Designing an antibody Fv against ribosomal silencing factor RsfS

Target, RsfS from Actinomycetota: MKSQWIELALQAINDKLGEETSVVDVGDVIGITDHFVITCGRNTRQVRAIVEEIEDAIKKGTGPSPRRIEGLTDFKWVLMDYGDFVVHVFDLKEHEHYQLDKLWSDAPTEKIV

Starting Fv, numbered sequentially along each chain: VH: QVQLVQSGAEVKKPGASVKVSCKASGYGASKAPIHWVRQAPGQGLEWMGYINPARGTTKYNEKFKGKATMTSDTSASTAYMELSSLRSDDTAVYYCARVSLRPLLPLLYWGQGTTVTVSS VL: DIVMTQSPSTLSASVGDRVTITCKASQSVSPWLAWYQQKPGKAPKLLISDATRLQSGVPSRFSGSGSGTEFTLTISSLQPDDFATYFCQQRQNLIYTFGQGTKLEIK

Structure prediction before any mutation:
């Protein structure tokens, strides 16, 4: 069961032109969260814009603040921990480095167009 | 702040069983999967599998199916690994470990290890 | 099953030396390869994740490189604290496989 805040995050990602966006059901392998929301910005400036828009959109929808955020020093890979889901925002170079399909090929994945 | 504290050393005879505990504290302690890793004397590391207390699921390295049984007590934030029908080649240090989310899923947090000695 | 093979099995070196340890996989594991350091009586410590990503708090003299089936851990100027056993480890499909280890000894 997806968190209701994931849809606001996906809309925010879309509004800021995030690419390679997916939602991965990781509950069976991670435990402390149910879904990863993964997306990519072309550069660190766009990564920052996506991160800020996700936070703003969920706040405006009366949703929670993230429990923690990591990666704000350089915006190459930002993790936003909302508890029931975790958002990963990569810049293009970091995203190309990680072949995520090879890490959890069996996890149910919804790719967002 | 994530910490894993394991039960003390065990000396067992062949044919007995042993149950090693791993108490987690810190972020996600009651929900995060606990991995188990074996190291025989003078040998390398072998991944045994994990238990996911949030879903009640396990994943075993095939080598250890039937030998190891992983369980958890979520109210105590404690994972257990039980070895049955002990043999002398089960003598090893057994570690528990947790993965991180950033970086993605390496074994980052480790318990101190529990030495299990099987001798007659 | 993926087999991870390290070379050399044992390496003797002096403080200040540049040392290189190689890890070879039976099939591509890129980038899901980590390096660990282990001292006698202690749990392994993560040094490098994801082939090249230096773990927080690990000295910059440690570096990882490689892709596909062949990976290298380099220590640019060996320090006394670096004499230990080193393991590579792959984690594709969340199946964790360690190399057999490389013992780095003082010469």
């Amino acid at each position: 069961m997806k968190s209701q805040w994931i849809e606001l995050a996906l809309q925010a990602i879309n509004d800021k032109l995030g690419e390679e966006t997916s939602v991965v059901d990781v509950g069976d392998v991670i435990g402390i969260t149910d879904h990863f929301v993964i997306t990519c910005g072309r550069n660190t400036r766009q990564v920052r814009a996506i991160v800020e828009e996700i936070e703003d959109a969920i706040k405006k929808g009366t949703g929670p603040s993230p429990r923690r955020i990591e990666g704000l020093t350089d915006f190459k890979w930002v993790l936003m921990d909302y508890g029931d889901f975790v958002v990963h925002v990569f810049d293009l170079k970091e995203h190309e480095h990680y072949q995520l399909d090879k890490l959890w090929s069996d996890a149910p994945t919804e790719k967002i167009v | 702040q994530v910490q894993l504290v394991q039960s003390g050393a065990e000396v067992k005879k062949p044919g007995a069983s042993v149950k090693v505990s791993c108490k987690a504290s810190g972020y996600g302690a009651s929900k995060a999967p606990i991995h188990w890793v074996r190291q025989a004397p003078g040998q390398g590391l072998e991944w045994m599998g994990y238990i996911n207390p949030a879903r009640g699921t396990t994943k075993y390295n095939e080598k250890f199916k039937g030998k190891a049984t992983m369980t958890s007590d979520t109210s105590a934030s404690t994972a257990y690994m039980e070895l049955s029908s002990l043999r002398s080649d089960d003598t090893a240090v057994y570690y528990c470990a947790r993965v991180s989310l950033r970086p993605l899923l390496p074994l980052l947090y480790w318990g101190q290890g529990t030495t299990v000695t099987v001798s007659s | 099953d993926i087999v991870m093979t390290q070379s050399p099995s044992t390496l003797s070196a002096s403080v200040g030396d540049r040392v290189t340890i190689t890890c070879k996989a039976s099939q591509s594991v890129s980038p899901w390869l980590a390096w660990y350091q282990q001292k006698p009586g202690k749990a392994p410590k993560l040094l490098i994740s994801d082939a090249t990503r230096l773990q927080s708090g690990v000295p910059s003299r440690f570096s990882g490189s490689g892709s596909g089936t062949e990976f290298t851990l380099t220590i640019s100027s060996l320090q006394p604290d670096d004499f230990a056993t080193y393991f590579c480890q792959q984690r594709q499909n969340l199946i964790y496989t360690f190399g057999q280890g490389t013992k780095l000894e003082i010469k």

All structures and outcomes here are computed predictions, and none has been tested by experiment.

1. What does the mutation VH L104Q in CDR-H3 do to the starting design? Result: It is predicted to weaken binding. The leucine lies against target Phe36, Trp77, Leu103 and Trp104, whereas glutamine finds no lasting partner. A polar amide probably suits this hydrophobic patch poorly. The starting design remains the current lead.

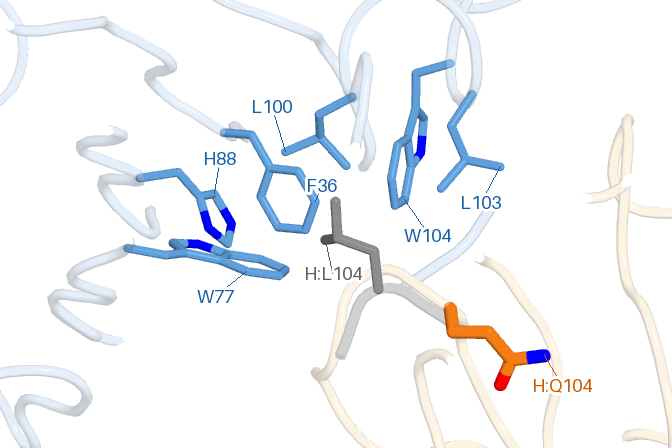
VH L104Q near target Phe36, Trp77, Leu103 and Trp104, with the old side chain gray, the new one orange and target residues blue. Dashes in these pictures mark polar contacts in a single prediction; the text goes by what most predictions agree on, which may be fewer bonds.

2. How does VL D50Y in CDR-L2 fare? Result: Predicted affinity decreases sharply, and the aspartate stays. Tyrosine still rests on target Tyr98 but loses the hydrogen bonds to that residue and to target His97. The site seems to prefer a small polar side chain to a bulky ring.

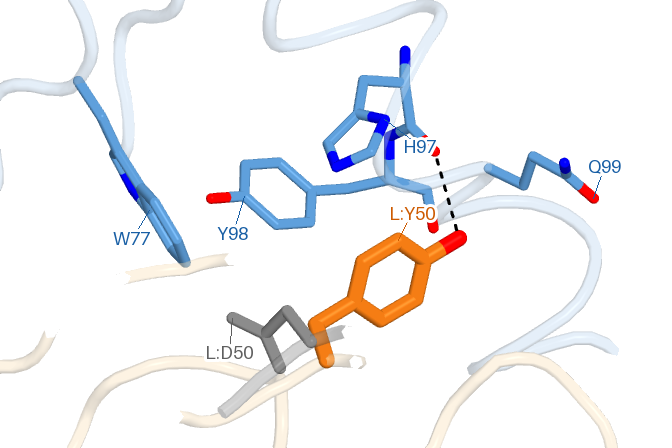
VL D50Y beside target His97 and Tyr98.

3. What follows from VH Y50L in CDR-H2? Result: Predicted binding is about the same, so the current lead stands. Tyrosine only grazes target Asp28 and Val29, and leucine makes no stable contact, so there is apparently little to lose.

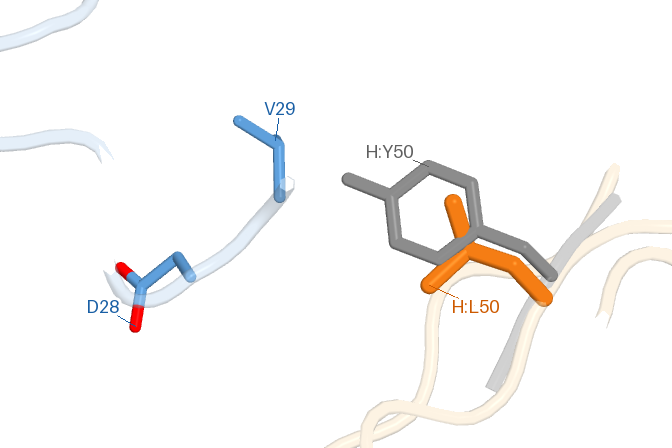
VH Y50L beside target Asp28 and Val29.

4. What happens with VH V99I + VL S30Y, in CDR-H3 and CDR-L1? Result: The modelled interface improves, and both mutations are carried forward. The longer isoleucine just reaches target Val29 and Ile30, where valine had no steady contact. Tyrosine brushes target His97 as well as the Gln99 and Lys102 that serine touched. Nearby, VL Arg53 shifts its packing from target Trp77 to His97. These light contacts do not clearly explain the gain, and neither mutation can be credited alone.

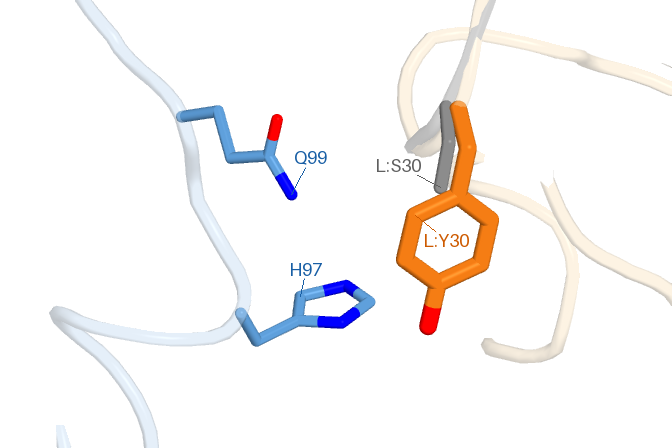
VL S30Y beside target His97 and Gln99.

5. How does the current lead respond to VL L94G in CDR-L3? Result: The variant is predicted to bind much more weakly and is dropped. Leucine packs against target Val29 and Leu103 and shares a backbone hydrogen bond with the latter; glycine keeps none of this. Neighbouring VL Arg91, Gln92 and Asn93 also lose contacts, suggesting that the leucine steadies the loop.

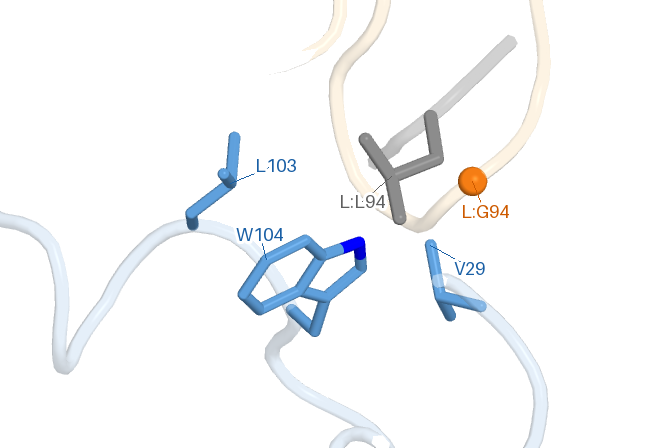
VL L94G beside target Val29, Leu103 and Trp104.

6. What is the effect of VL W32Y in CDR-L1? Result: Predicted affinity increases, making this the current lead. Tryptophan spans target Tyr98, Gln99, Leu100, Lys102 and Leu103, with a hydrogen bond to the Gln99 backbone. Tyrosine keeps the packing on target Tyr98, Lys102 and Leu103 and bonds to the Tyr98 backbone instead. VH Leu104 and VL Pro31 also settle against target Tyr98, so the smaller ring may let its neighbours fit more closely.

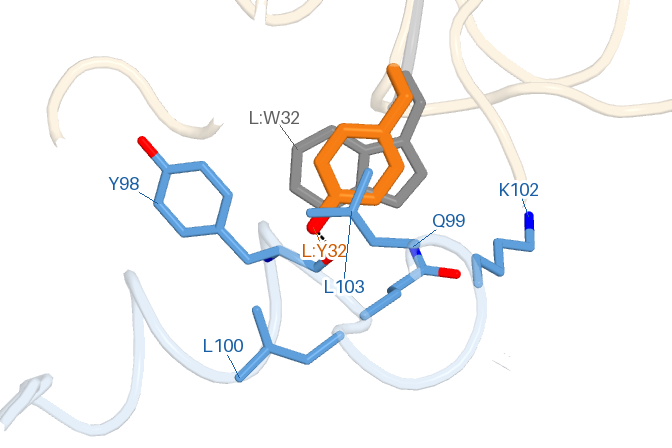
VL W32Y beside target Tyr98, Gln99, Lys102 and Leu103.

7. With VL Tyr32 in place, what does VL L94G do? Result: The modelled interface deteriorates, and leucine is retained. In this round glycine preserves the backbone hydrogen bond with target Leu103 but still loses the packing on target Val29 and Leu103. The side chain itself therefore appears to matter.

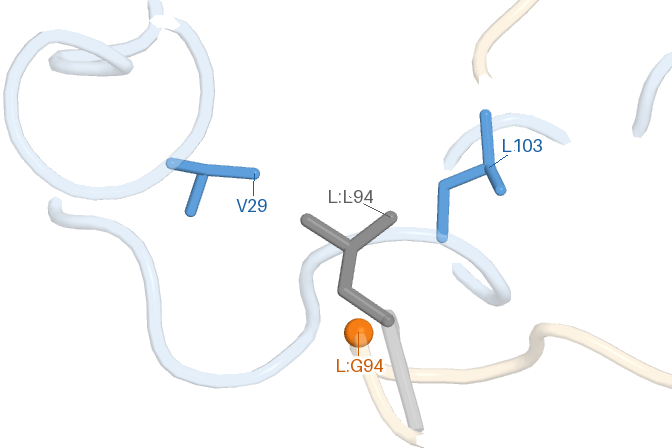
VL L94G beside target Val29 and Leu103.

8. What comes of VH L105Y in CDR-H3? Result: It is predicted to weaken binding greatly and is discarded. Tyrosine retains leucine's contacts with target Ile30, Leu103 and Trp104 and adds Phe36, while VH Pro33 leaves target Gly31. The contacts alone do not explain so large a loss; a bigger ring with a polar hydroxyl may sit badly in this nonpolar site.

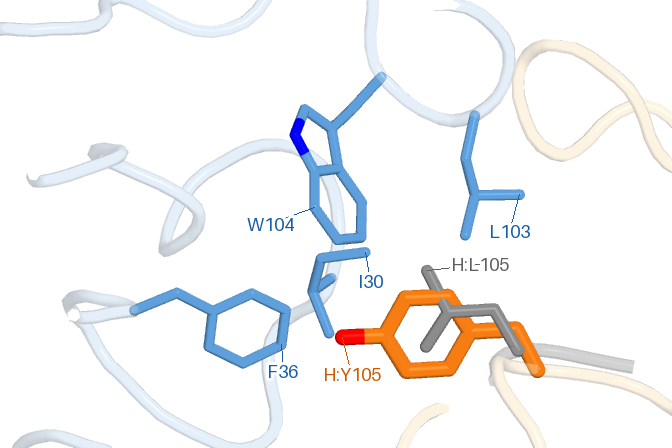
VH L105Y beside target Ile30, Phe36, Leu103 and Trp104.

9. How does VH N52Y in CDR-H2 compare with the current lead? Result: Predicted affinity decreases steeply, so asparagine stays. Its hydrogen bonds to the backbone of target Gly27 and Asp28 give way to ring packing on Gly27 and Gly31. VH Ala54 also loses target Gly31, and VH Arg55 its salt bridge to target Asp25. A compact amide probably matches this stretch of backbone better.

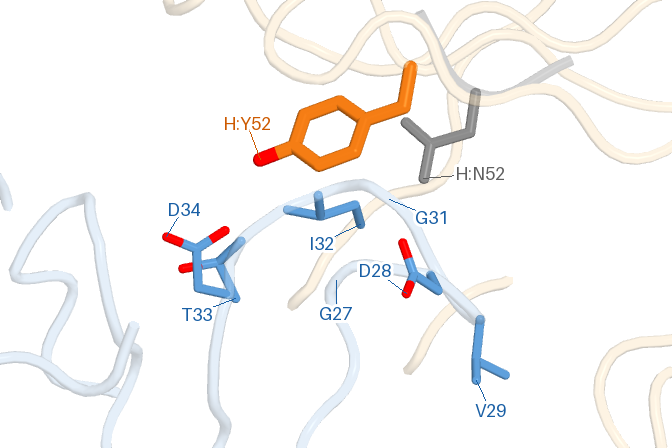
VH N52Y beside target Gly27, Asp28 and Gly31.

10. What do VH T57I + VH I99L, in CDR-H2 and CDR-H3, do together? Result: Predicted affinity is essentially unchanged, and neither is kept. VH Ile57 packs against target Asp28, which threonine only skimmed, while VH Leu99 still grazes target Val29 but no longer Ile30. The effects may be small or may cancel.

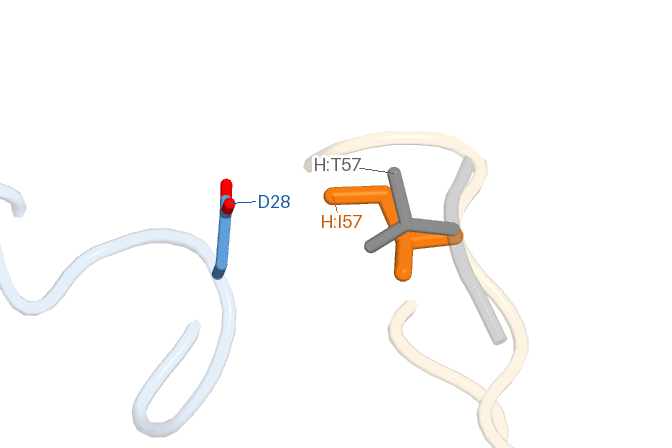
VH T57I beside target Asp28.

11. What does VH P33V in CDR-H1 change? Result: The variant is predicted to bind more tightly and becomes the current lead. Proline sits against target Ile30 and Gly31; valine covers Val29 and Ile30 and forms a backbone hydrogen bond with Ile30. Unlike proline, valine has a backbone NH to donate, a plausible source of the gain. VH Tyr50 also gains packing on target Val29, and VH Arg55 on target Asp28.

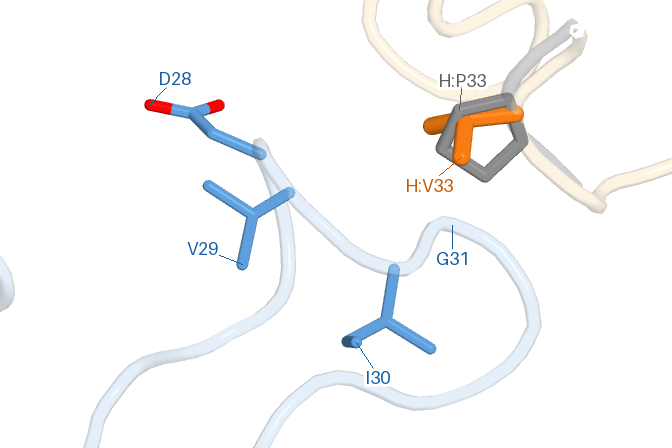
VH P33V beside target Val29, Ile30 and Gly31.

12. How does VH R55Y + VL D50T, in CDR-H2 and CDR-L2, turn out? Result: Modelled binding holds about level, and the current lead is unchanged. Arginine's salt bridges to target Asp25, Asp28 and Asp34 disappear, but tyrosine keeps the packing on Gly27 and Asp28 and hydrogen-bonds to Asp34. Threonine stays against target Tyr98, with its hydrogen bond going to His97 instead. The new polar contacts may compensate for the old, though the mutations cannot be judged separately.

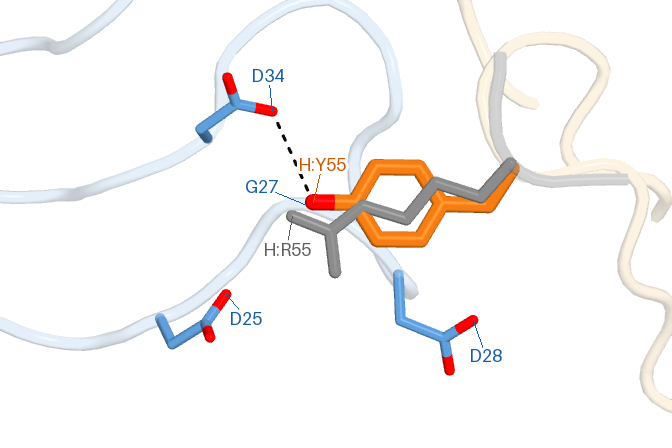
VH R55Y beside target Asp25, Gly27, Asp28 and Asp34.

13. Now that VH Val33 is present, what does VL L94G do? Result: It is predicted to weaken binding severely, and leucine stays. The packing on target Val29 and Leu103 and the backbone hydrogen bond are reduced to a faint touch on Leu103, again pointing to leucine as an anchor.

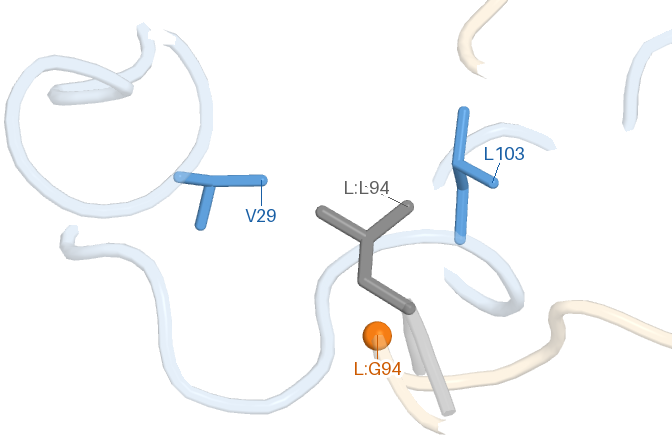
VL L94G beside target Val29 and Leu103.

14. What is the outcome of VH L101V in CDR-H3? Result: The modelled interface deteriorates greatly, so the mutation is set aside. Leucine contacts target Ile30, Ile32 and Phe36, while valine misses Ile32. Both are hydrophobic, so valine's shorter reach is the likely cause.

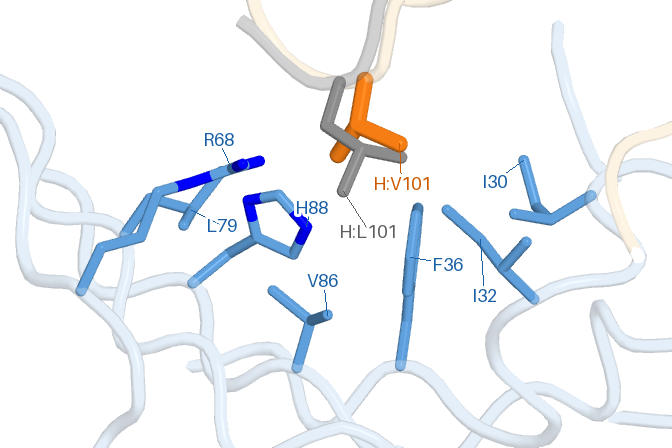
VH L101V beside target Ile30, Ile32 and Phe36.

15. What happens with VH A54Y + VL Y32V, in CDR-H2 and CDR-L1? Result: The pair is predicted to bind far more weakly and is not adopted. Neither residue at VH position 54 engages the target steadily. VL Val32 retains only target Leu103, giving up packing on Tyr98 and Lys102 and the bond to the Tyr98 backbone. VL Ser28 and Tyr30 also lose hydrogen bonds to target Lys102. The missing ring is the likelier cause, but this round does not isolate it.

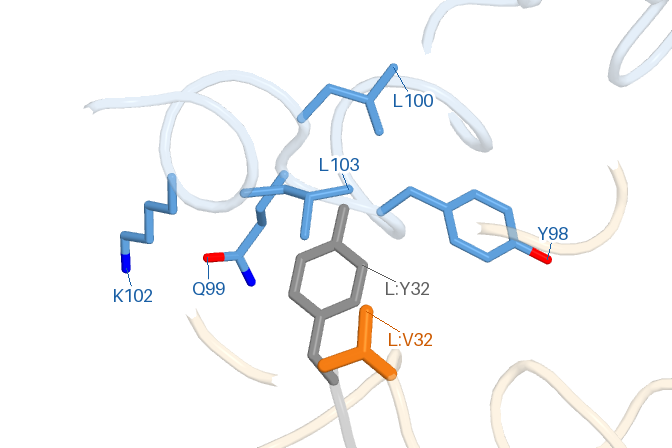
VL Y32V beside target Tyr98, Lys102 and Leu103.

16. How does VH L104I in CDR-H3 fare? Result: Predicted affinity decreases by a wide margin, and leucine remains. Packing moves from target Trp77, Tyr98 and Leu103 to Phe36, Trp77, His88 and Leu100. Meanwhile VH Val33 and Tyr50 lose target Val29, and VH Leu105 trades target Ile30 for Val29. Branching nearer the backbone seems to disturb the fit, even with similar size and hydrophobicity.

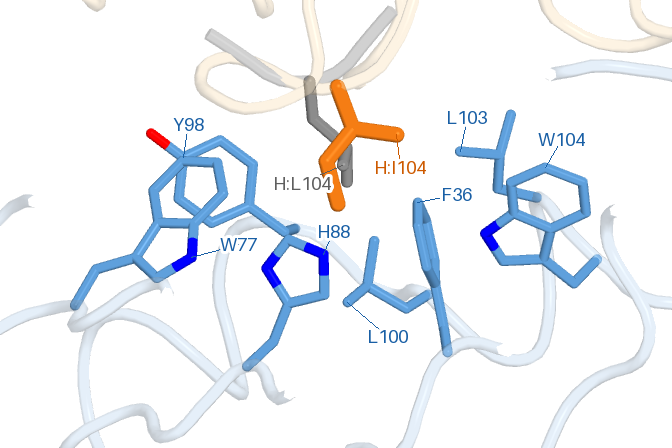
VH L104I beside target Phe36, Trp77, His88, Tyr98, Leu100 and Leu103.

17. What follows from VL Y32W + VL L94G? Result: The modelled interface deteriorates sharply, and neither mutation is kept. Tryptophan rests on target Lys102 and Leu103 but lacks tyrosine's packing and hydrogen bond with target Tyr98. Glycine gains a backbone hydrogen bond to target Asp106 while losing Val29 and Leu103. Given its earlier rounds, VL L94G could account for much of the loss.

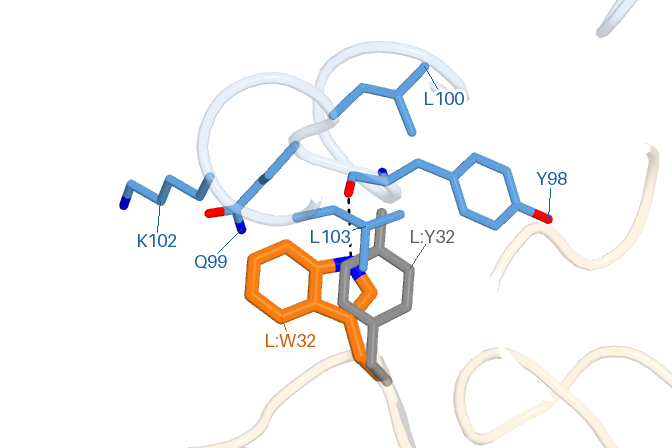
VL Y32W beside target Tyr98, Lys102 and Leu103.

The best design is the one from round 11, carrying VH P33V + VH V99I + VL S30Y + VL W32Y. It is predicted to bind far more tightly than the start, and its interface is modelled with confidence.

Its sequence: VH: QVQLVQSGAEVKKPGASVKVSCKASGYGASKAVIHWVRQAPGQGLEWMGYINPARGTTKYNEKFKGKATMTSDTSASTAYMELSSLRSDDTAVYYCARISLRPLLPLLYWGQGTTVTVSS VL: DIVMTQSPSTLSASVGDRVTITCKASQSVYPYLAWYQQKPGKAPKLLISDATRLQSGVPSRFSGSGSGTEFTLTISSLQPDDFATYFCQQRQNLIYTFGQGTKLEIK

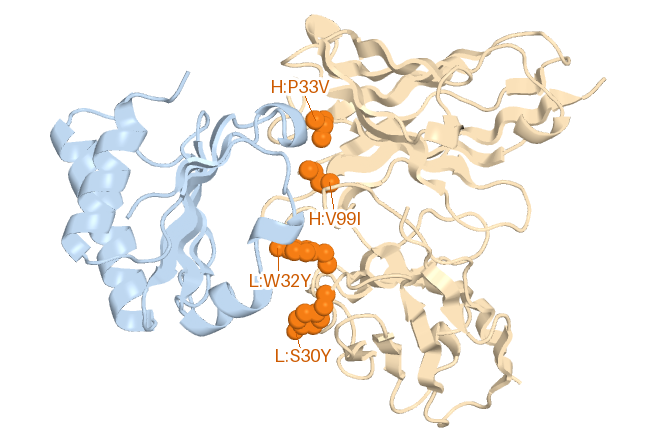
The final complex, with the target pale blue, the binder pale orange and side chains that differ from the start as orange spheres.

Against RsfS, the predictions favor a closely fitted hydrophobic core of leucines. VH Leu101 meets target Ile30, Ile32 and Phe36; VH Leu104 meets target Trp77, Tyr98 and Leu103; VH Leu105 meets target Ile30, Leu103 and Trp104; and VL Leu94 meets target Val29 and Leu103.

Around that core, they favor hydrogen bonds to the target's backbone, from valine at VH 33, a small amide at VH 52 and a tyrosine that also packs well at VL 32. A small polar residue appears to suit VL 50. VH Arg55 complements the target's aspartates, although tyrosine is tolerated there alongside VL D50T. VH Ile99 and VL Tyr30 are supported only as a pair.

The predictions argue against tyrosine at VH 52, VH 105 or VL 50, against glycine at VL 94, and probably against removing the ring at VL 32. They also disfavor glutamine or isoleucine at VH 104 and valine at VH 101, suggesting that the core needs length and shape to match as well as hydrophobic character.